# A nanobody against precorrin-2 dehydrogenase

The site considered here on precorrin-2 dehydrogenase from Deferribacterales poses a mixed chemical problem. An exposed β-strand offers backbone hydrogen bonds, while the surrounding surface intersperses hydrophobic side chains with lysines and glutamates. A binder has to cover the greasy parts without stranding polar groups. Every structure and binding outcome below was computed, not measured.

Target sequence: MFPLLFKLSDKKLLFIGGGNVAKRKLLSILNQSSPEVTIISKELHPDIKKLLSSNKITWINSNFKEELLKEKYYFAFICTDDKELNRKAALILKKLGTPVNICDNKELSDFFMPAVISQDDITISVSTKGKSPAFAKQLKEVISKTLKGLK

Starting nanobody: QVKLEESGGGLVQAGGSLRLSCAASERTFSNRAMAWFRQAPGAEREFVAVIGWNGGNTYYADSVKGRFTISRDNAKVTVYLQMNNLKREDTAVYFCAVGKYNVVTSSSSDYLYWGQGTQVTVSS

Computed backbone of the complex, before any changes:
Amino acid sequence: MFPLLFKLSDKKLLFIGGGNVAKRKLLSILNQSSPEVTIISKELHPDIKKLLSSNKITWINSNFKEELLKEKYYFAFICTDDKELNRKAALILKKLGTPVNICDNKELSDFFMPAVISQDDITISVSTKGKSPAFAKQLKEVISKTLKGLK
Amino acid sequence: QVKLEESGGGLVQAGGSLRLSCAASERTFSNRAMAWFRQAPGAEREFVAVIGWNGGNTYYADSVKGRFTISRDNAKVTVYLQMNNLKREDTAVYFCAVGKYNVVTSSSSDYLYWGQGTQVTVSS
Repeated sequence: MFPLLFKLSDKKLLFIGGGNVAKRKLLSILNQSSPEVTIISKELHPDIKKLLSSNKITWINSNFKEELLKEKYYFAFICTDDKELNRKAALILKKLGTPVNICDNKELSDFFMPAVISQDDITISVSTKGKSPAFAKQLKEVISKTLKGLK
Repeated sequence: QVKLEESGGGLVQAGGSLRLSCAASERTFSNRAMAWFRQAPGAEREFVAVIGWNGGNTYYADSVKGRFTISRDNAKVTVYLQMNNLKREDTAVYFCAVGKYNVVTSSSSDYLYWGQGTQVTVSS
């Protein structure tokens, strides 16, 4: 795997699922960029609901169905509790040319989100290549504390 | 103050077409979804169609899929409902609604502002 930095402002992103995993990924992206975001889910985390009035977010209050894909998306994040739905959605999106990140299927994922530290002019990313999200988070915390000591 | 003015209703024969319009003040288009609902006599208000703020995300009730098309023109601050192949079951008062947020939803409780409605009557 090779790390790249993508400019996501004004790009169209898709989330399938609106729970805790979607919230964490969405907040990480919104801290660094201003994309248009569509979220397809029957339920939506309260912290995401707070963002609906202040961001370019569309919530489609429905379970995923292929017919709901009305736009072309730059990246998609698939994070529902239904593993078979996640796999089916991923295959549909890949056939449409949309790269996917699937929370419960590393083999089908086209990319992974690293842990990100952003301070002023610096971005640091930590990735365990999708193998240990908990360890990546721990390293992020250690590195963040060290950076505060250098400044 | 929000104002929603529906127009385009009327009497039409089965198989015919009508185009409904709903003009809104610019304040009601502030990143909000717009929808059409309908209510037949003695029935509860039911969802017809919804369109997201940028026009890209649309959703329809099963009973109107393939026959009705929702669209919006943000320059005119207006949402439209093109109704084709009308059936007697489509007879109702049609209401325009504006969402609390940009939520593409069939739930009437997610809509803050409602028009007064326009009558559509489909005769045999």

Numbering runs sequentially along each chain rather than following an antibody scheme. Residues belong to the binder unless marked as the target's.

In the starting model, CDR3 paired with the target strand: the backbone of Asn102 bonded to target Trp59, and that of Val104 to target Trp59 and Asn61. CDR2 lay against target Thr58, Ile60, Leu68 and Glu71, and framework Lys65 formed a salt bridge with target Glu67.

## The loops along the target strand

With Gly56His + Tyr101Gln, predicted binding improved. In CDR2, Gly56 had only grazed target Lys70 and Glu71, whereas histidine packed against that glutamate and hydrogen-bonded to it. In CDR3, Gln101 kept the tyrosine's contact with target Leu52 but lost target Ser53. The new histidine contact is a plausible cause, though neither substitution was tested alone. Both were carried forward.

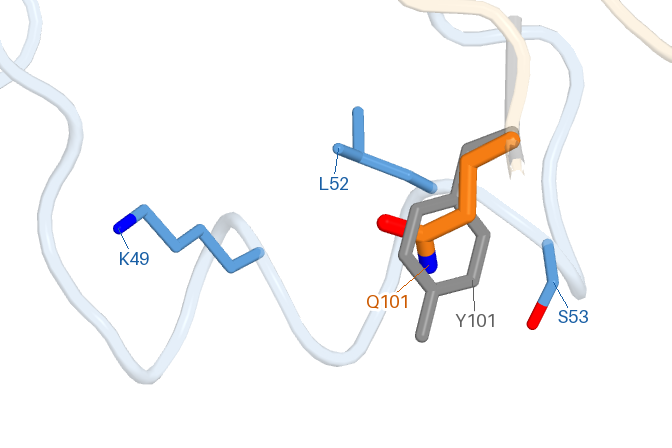
Tyr101Gln beside target Lys49, Leu52 and Ser53, with the old side chain gray, the new one orange and target residues blue. Here and below, any dashes link polar atoms that lie close in one sampled model; a bond that most other predictions lack is treated as absent in the text.

Thr58Pro + Asn102Leu was likely a major setback against the best design so far. No reliable bound arrangement emerged. Asn102 had hydrogen-bonded to target Thr58 and the backbone of target Ile57, which a leucine side chain cannot do. Thr58 in CDR2 had only brushed target Lys70, but proline could have distorted the binder's own backbone.

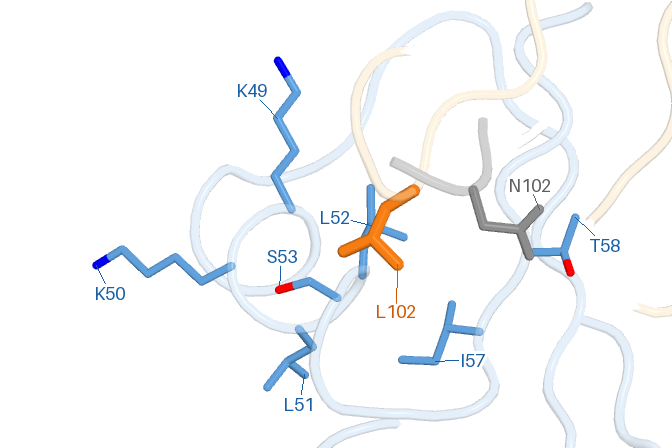
Asn102Leu, laid onto the earlier design's pose, with target Leu52, Ile57 and Thr58 among the residues drawn.

The Asn57Gln + Asn102Tyr variant was thought to be far less able to bind. The model again could not place it with confidence. Asn57 in CDR2 had rested on target Thr58 and Ile60, and both replacements were larger. Together with the previous candidate, this suggests that position 102 needs a compact amide, although it never changed alone.

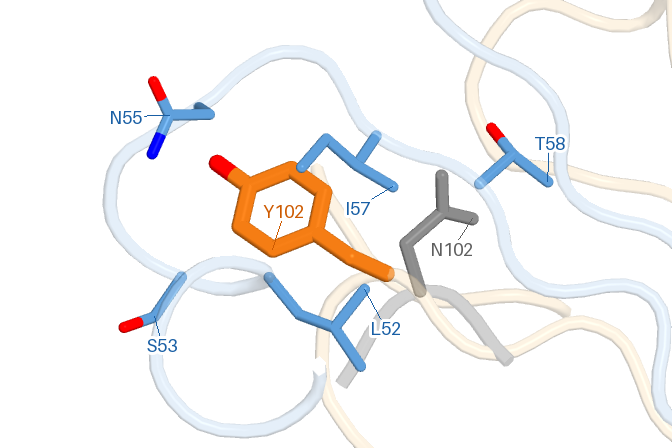
Asn102Tyr near target Leu52, Ile57 and Thr58.

According to the structural model, Asn54Ser + Gln101Tyr left binding about the same. Position 54 in CDR2 stayed at the margin of target Glu71, and either side chain at 101 packed on target Leu52. Asn31 gained hydrogen bonds to the backbone of target Leu52 and Asn55, while Trp53 lost target Lys56 and Thr58, and Tyr59 lost target Leu68. These shifts may have cancelled, and the pair was dropped.

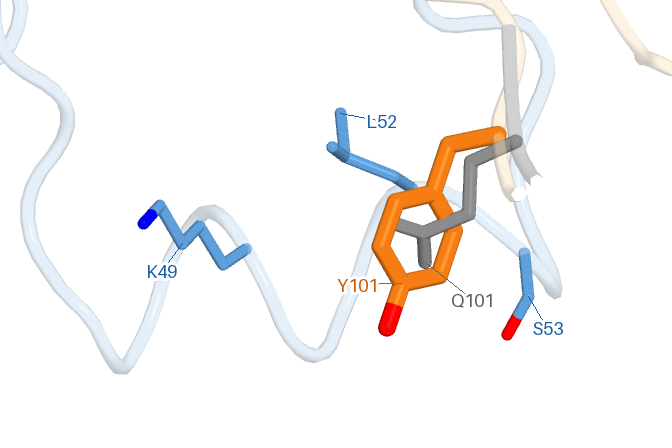
Gln101Tyr beside target Lys49, Leu52 and Ser53.

## The CDR2 face and neighboring CDR3 positions

With Tyr59Ile, computed binding improved. Both residues packed on target Leu68, so the contacts do not explain the gain. A compact aliphatic group may simply fit this hydrophobic patch better than a phenol ring. Ile59 joined the best design so far.

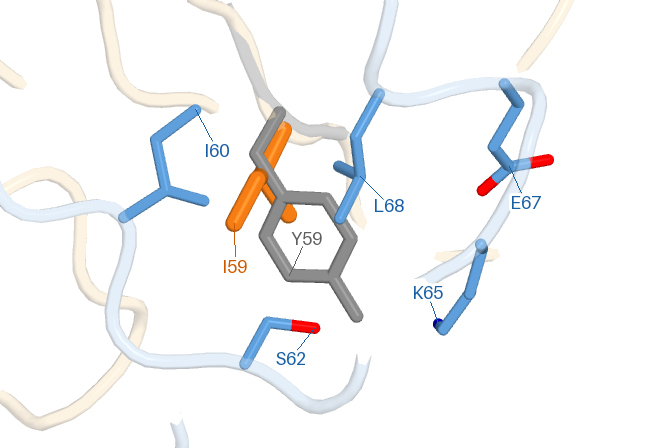
Tyr59Ile near target Ile60, Glu67 and Leu68.

Asn57Asp was likely a wash. Aspartate kept the packing on target Thr58 and Ile60, added packing on target Thr38, and hydrogen-bonded to both threonines. However, it brought a negative charge close to target Glu71, and Asn54 lost a hydrogen bond to that residue. Repulsion may have offset the new bonds, and the substitution was set aside.

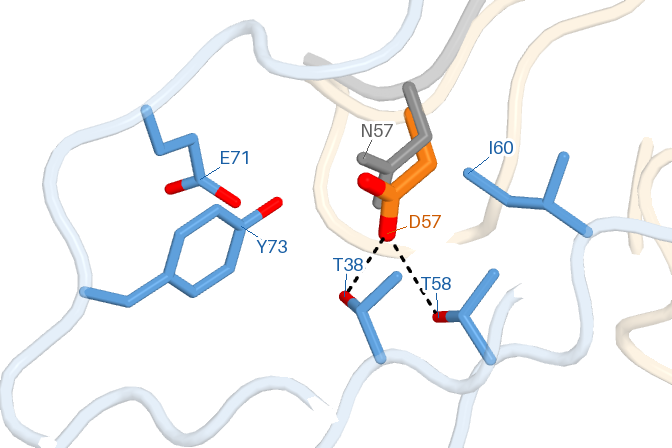
Asn57Asp among target Thr38, Thr58, Ile60 and Glu71.

The Val103Ser + Thr105Ser variant was thought to be less able to bind. Ser103 still touched target Trp59, and position 105 still only skimmed target Asn61. Serine offers an indole ring less nonpolar surface than valine does, which could account for the loss, but the two CDR3 changes were not separated. Neither was kept.

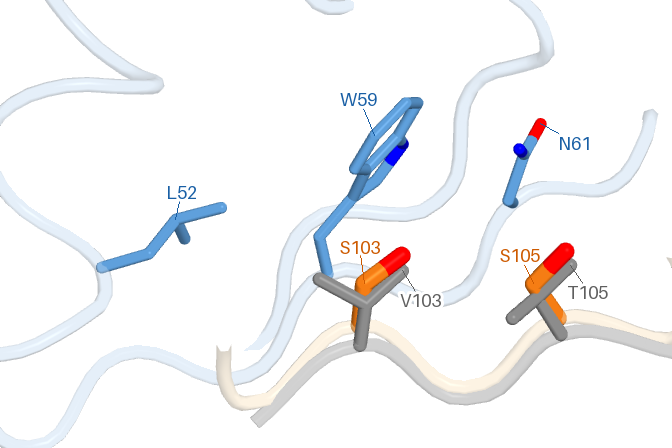
Val103Ser + Thr105Ser with target Leu52, Trp59 and Asn61.

According to the structural model, Ile59Ala + Gln101Asn sharply decreased binding. It yielded no trustworthy complex. Ile59 had packed on target Leu68 and Gln101 on target Leu52, so shortening both may have removed support on either side of the strand.

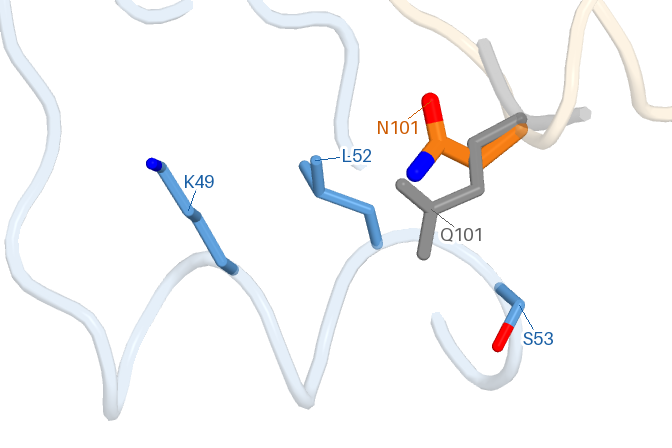
Gln101Asn near target Lys49, Leu52 and Ser53.

## CDR1 and the surroundings of the strand

With Thr28Ile + Asn57Asp, predicted binding improved. Asp57 hydrogen-bonded to target Thr38 and packed on target Thr38, Thr58 and Ile60, still close to the like charge of target Glu71. Position 28 in CDR1 made no lasting contact before or after. Yet nearby Asn31 gained bonds to the backbone of target Leu52 and Ser53, while Trp53 lost target Glu36, Lys56 and Thr58. Since Asn57Asp alone had been neutral, Ile28 presumably helped indirectly, perhaps by reshaping CDR1. Both were carried forward.

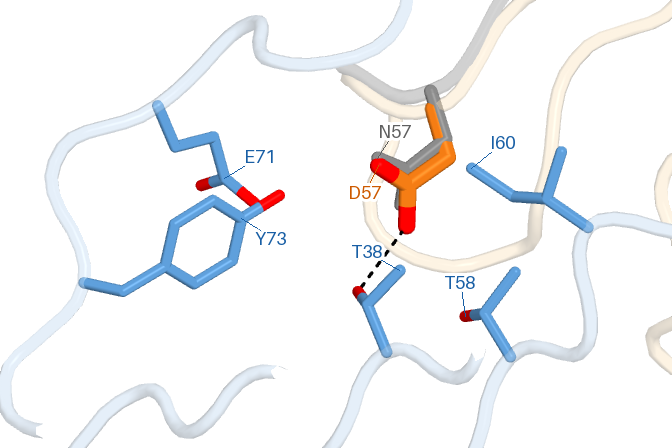
Asn57Asp with target Thr38, Thr58, Ile60 and Glu71.

Asn54Phe + Val104Leu was likely a large setback. Phenylalanine replaced a hydrogen bond to target Glu36 with packing against target Glu36 and Lys56, probably a poor trade beside charged groups. Leu104 kept the strand pairing and the contact with target Ile60, but Gln101 lost its bond to the backbone of target Lys49.

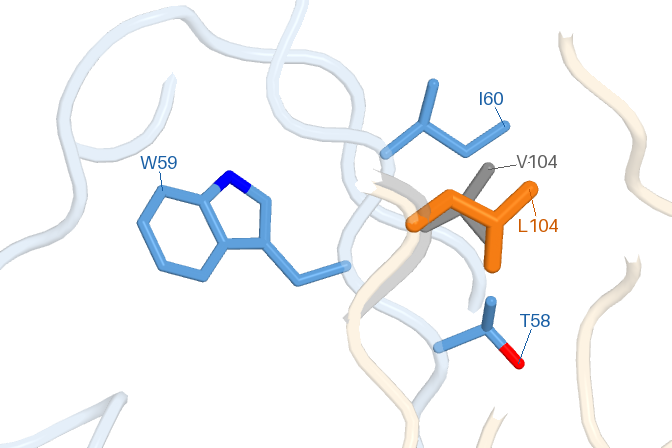
Val104Leu beside target Thr58, Trp59 and Ile60.

The Gly52Leu + Asp110Asn variant was thought to be much less able to bind. Its position on the target could not be settled. Gly52 in CDR2 had lain just at target Thr58, where a leucine may have had no room. Asp110 in CDR3 had only grazed target Asn61, though its charge may have mattered to the loop.

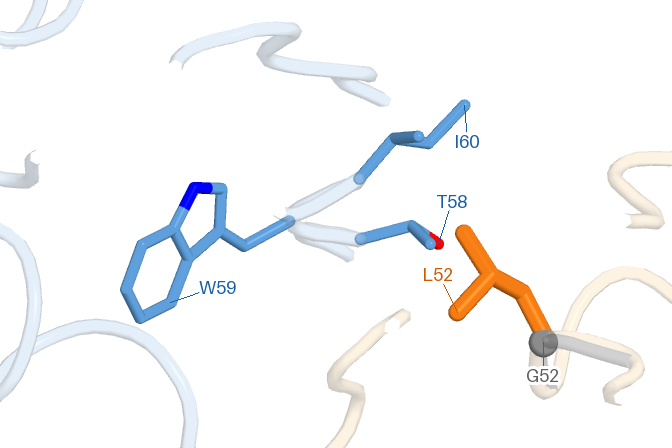
Gly52Leu, laid onto the earlier design's pose, near target Thr58, Trp59 and Ile60.

## CDR3 and its partners in CDR2

According to the structural model, Gln101Arg + Asp110Ala greatly decreased binding. Arginine still packed on target Leu52 but lacked the glutamine's bond to the backbone of target Lys49, and it brought positive charge toward a lysine-rich helix. Ala110 lost the faint contact with target Asn61. Either change could have been responsible.

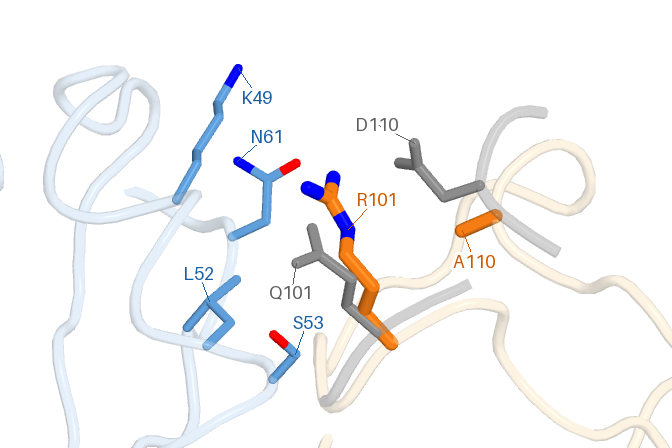
Gln101Arg + Asp110Ala with target Lys49, Leu52, Ser53 and Asn61.

With Lys100Gly + Val104Ile, computed binding weakened severely. Position 100 made no persistent contact in either form, and Ile104 preserved valine's interactions. Elsewhere, Trp53 gained packing on target Thr58 and Asn102 a bond to the backbone of target Leu52. But Asn31 lost its bonds to the target backbone, Asp57 lost its bond to target Thr38, and Lys65 approached the target's own Lys65. A looser CDR3 or the bulkier isoleucine may have shifted the whole binder.

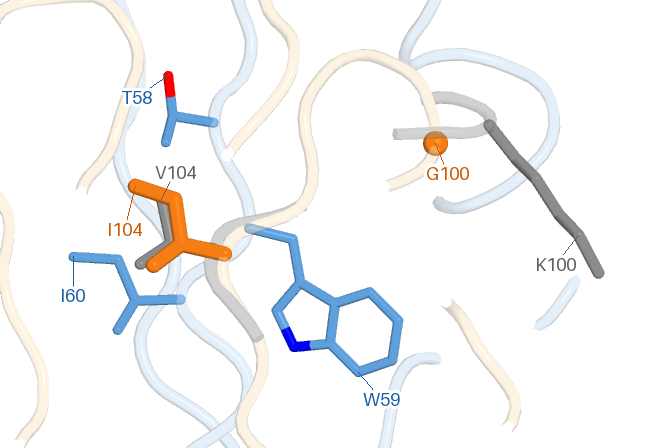
Val104Ile + Lys100Gly with target Thr58, Trp59 and Ile60.

Asn54Asp + Thr105Phe was likely a serious setback. No convincing complex was found. Aspartate would put a negative charge where Asn54 had bonded to target Glu36, and phenylalanine would add bulk beside target Asn61, near the paired backbones.

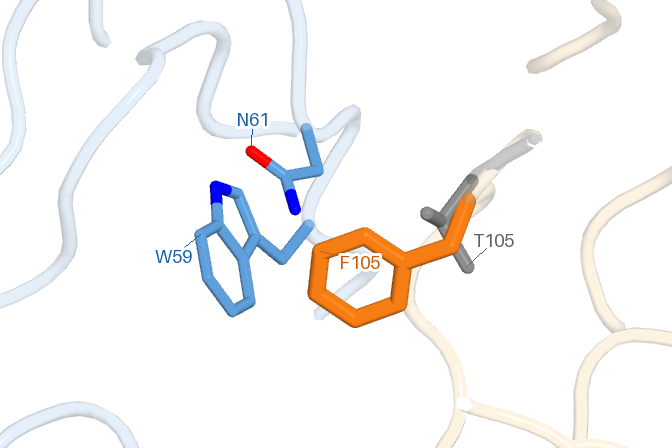
Thr105Phe, laid onto the earlier design's pose, near target Trp59 and Asn61.

The Asp57Gly + Val104Ile variant was thought to be far less able to bind. Glycine gave up the bond to target Thr38 and the packing around it, only brushing target Ile60 and Glu71. Ile104 kept the strand pairing and added packing on target Thr58 and Trp59, while His56 bonded to target Glu36 and Ile59 regained target Leu68. These gains apparently did not make up for the emptied space at 57 or possible crowding at 104.

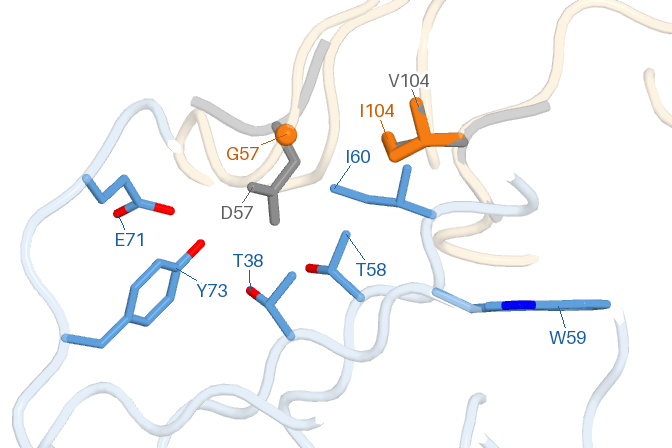
Val104Ile + Asp57Gly with target Thr38, Thr58, Trp59 and Ile60.

## What this target wants from a binder

The best design overall carried Thr28Ile + Gly56His + Asn57Asp + Tyr59Ile + Tyr101Gln. It was predicted to bind far better than the start, with a confidently modelled interface.

Final nanobody: QVKLEESGGGLVQAGGSLRLSCAASERIFSNRAMAWFRQAPGAEREFVAVIGWNGHDTIYADSVKGRFTISRDNAKVTVYLQMNNLKREDTAVYFCAVGKQNVVTSSSSDYLYWGQGTQVTVSS

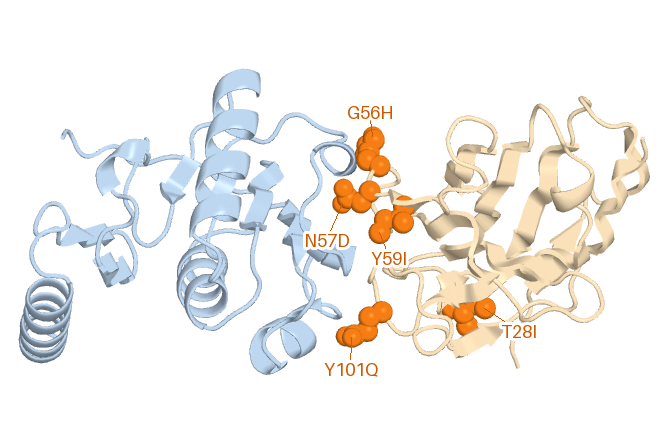
The final complex, with the target pale blue, the binder pale orange and side chains that differ from the start as orange spheres.

The predictions favor a CDR3 that pairs with the target strand, with Asn102 bonding to target Ile57 and Thr58, Val103 covering target Trp59, and Val104 resting on target Ile60. Gln101 suits target Lys49 and Leu52, although tyrosine was tolerated there.

In CDR2, they favor a neutral hydrogen-bonding residue at 54 near target Glu36, histidine at 56 against target Glu71, and aspartate or asparagine at 57. Isoleucine suits 59, beside target Ile60 and Leu68. At the edges, Asn31 bonds to the target backbone, perhaps aided by Ile28, and Lys65 pairs with target Glu67.

The models argue against replacing Asn102 or Asp110, adding bulk at 52, 104 or 105, placing an acid at 54, and trimming the side chains at 57, 59 or 103. These warnings come from paired substitutions, so the blame on any one position remains an inference.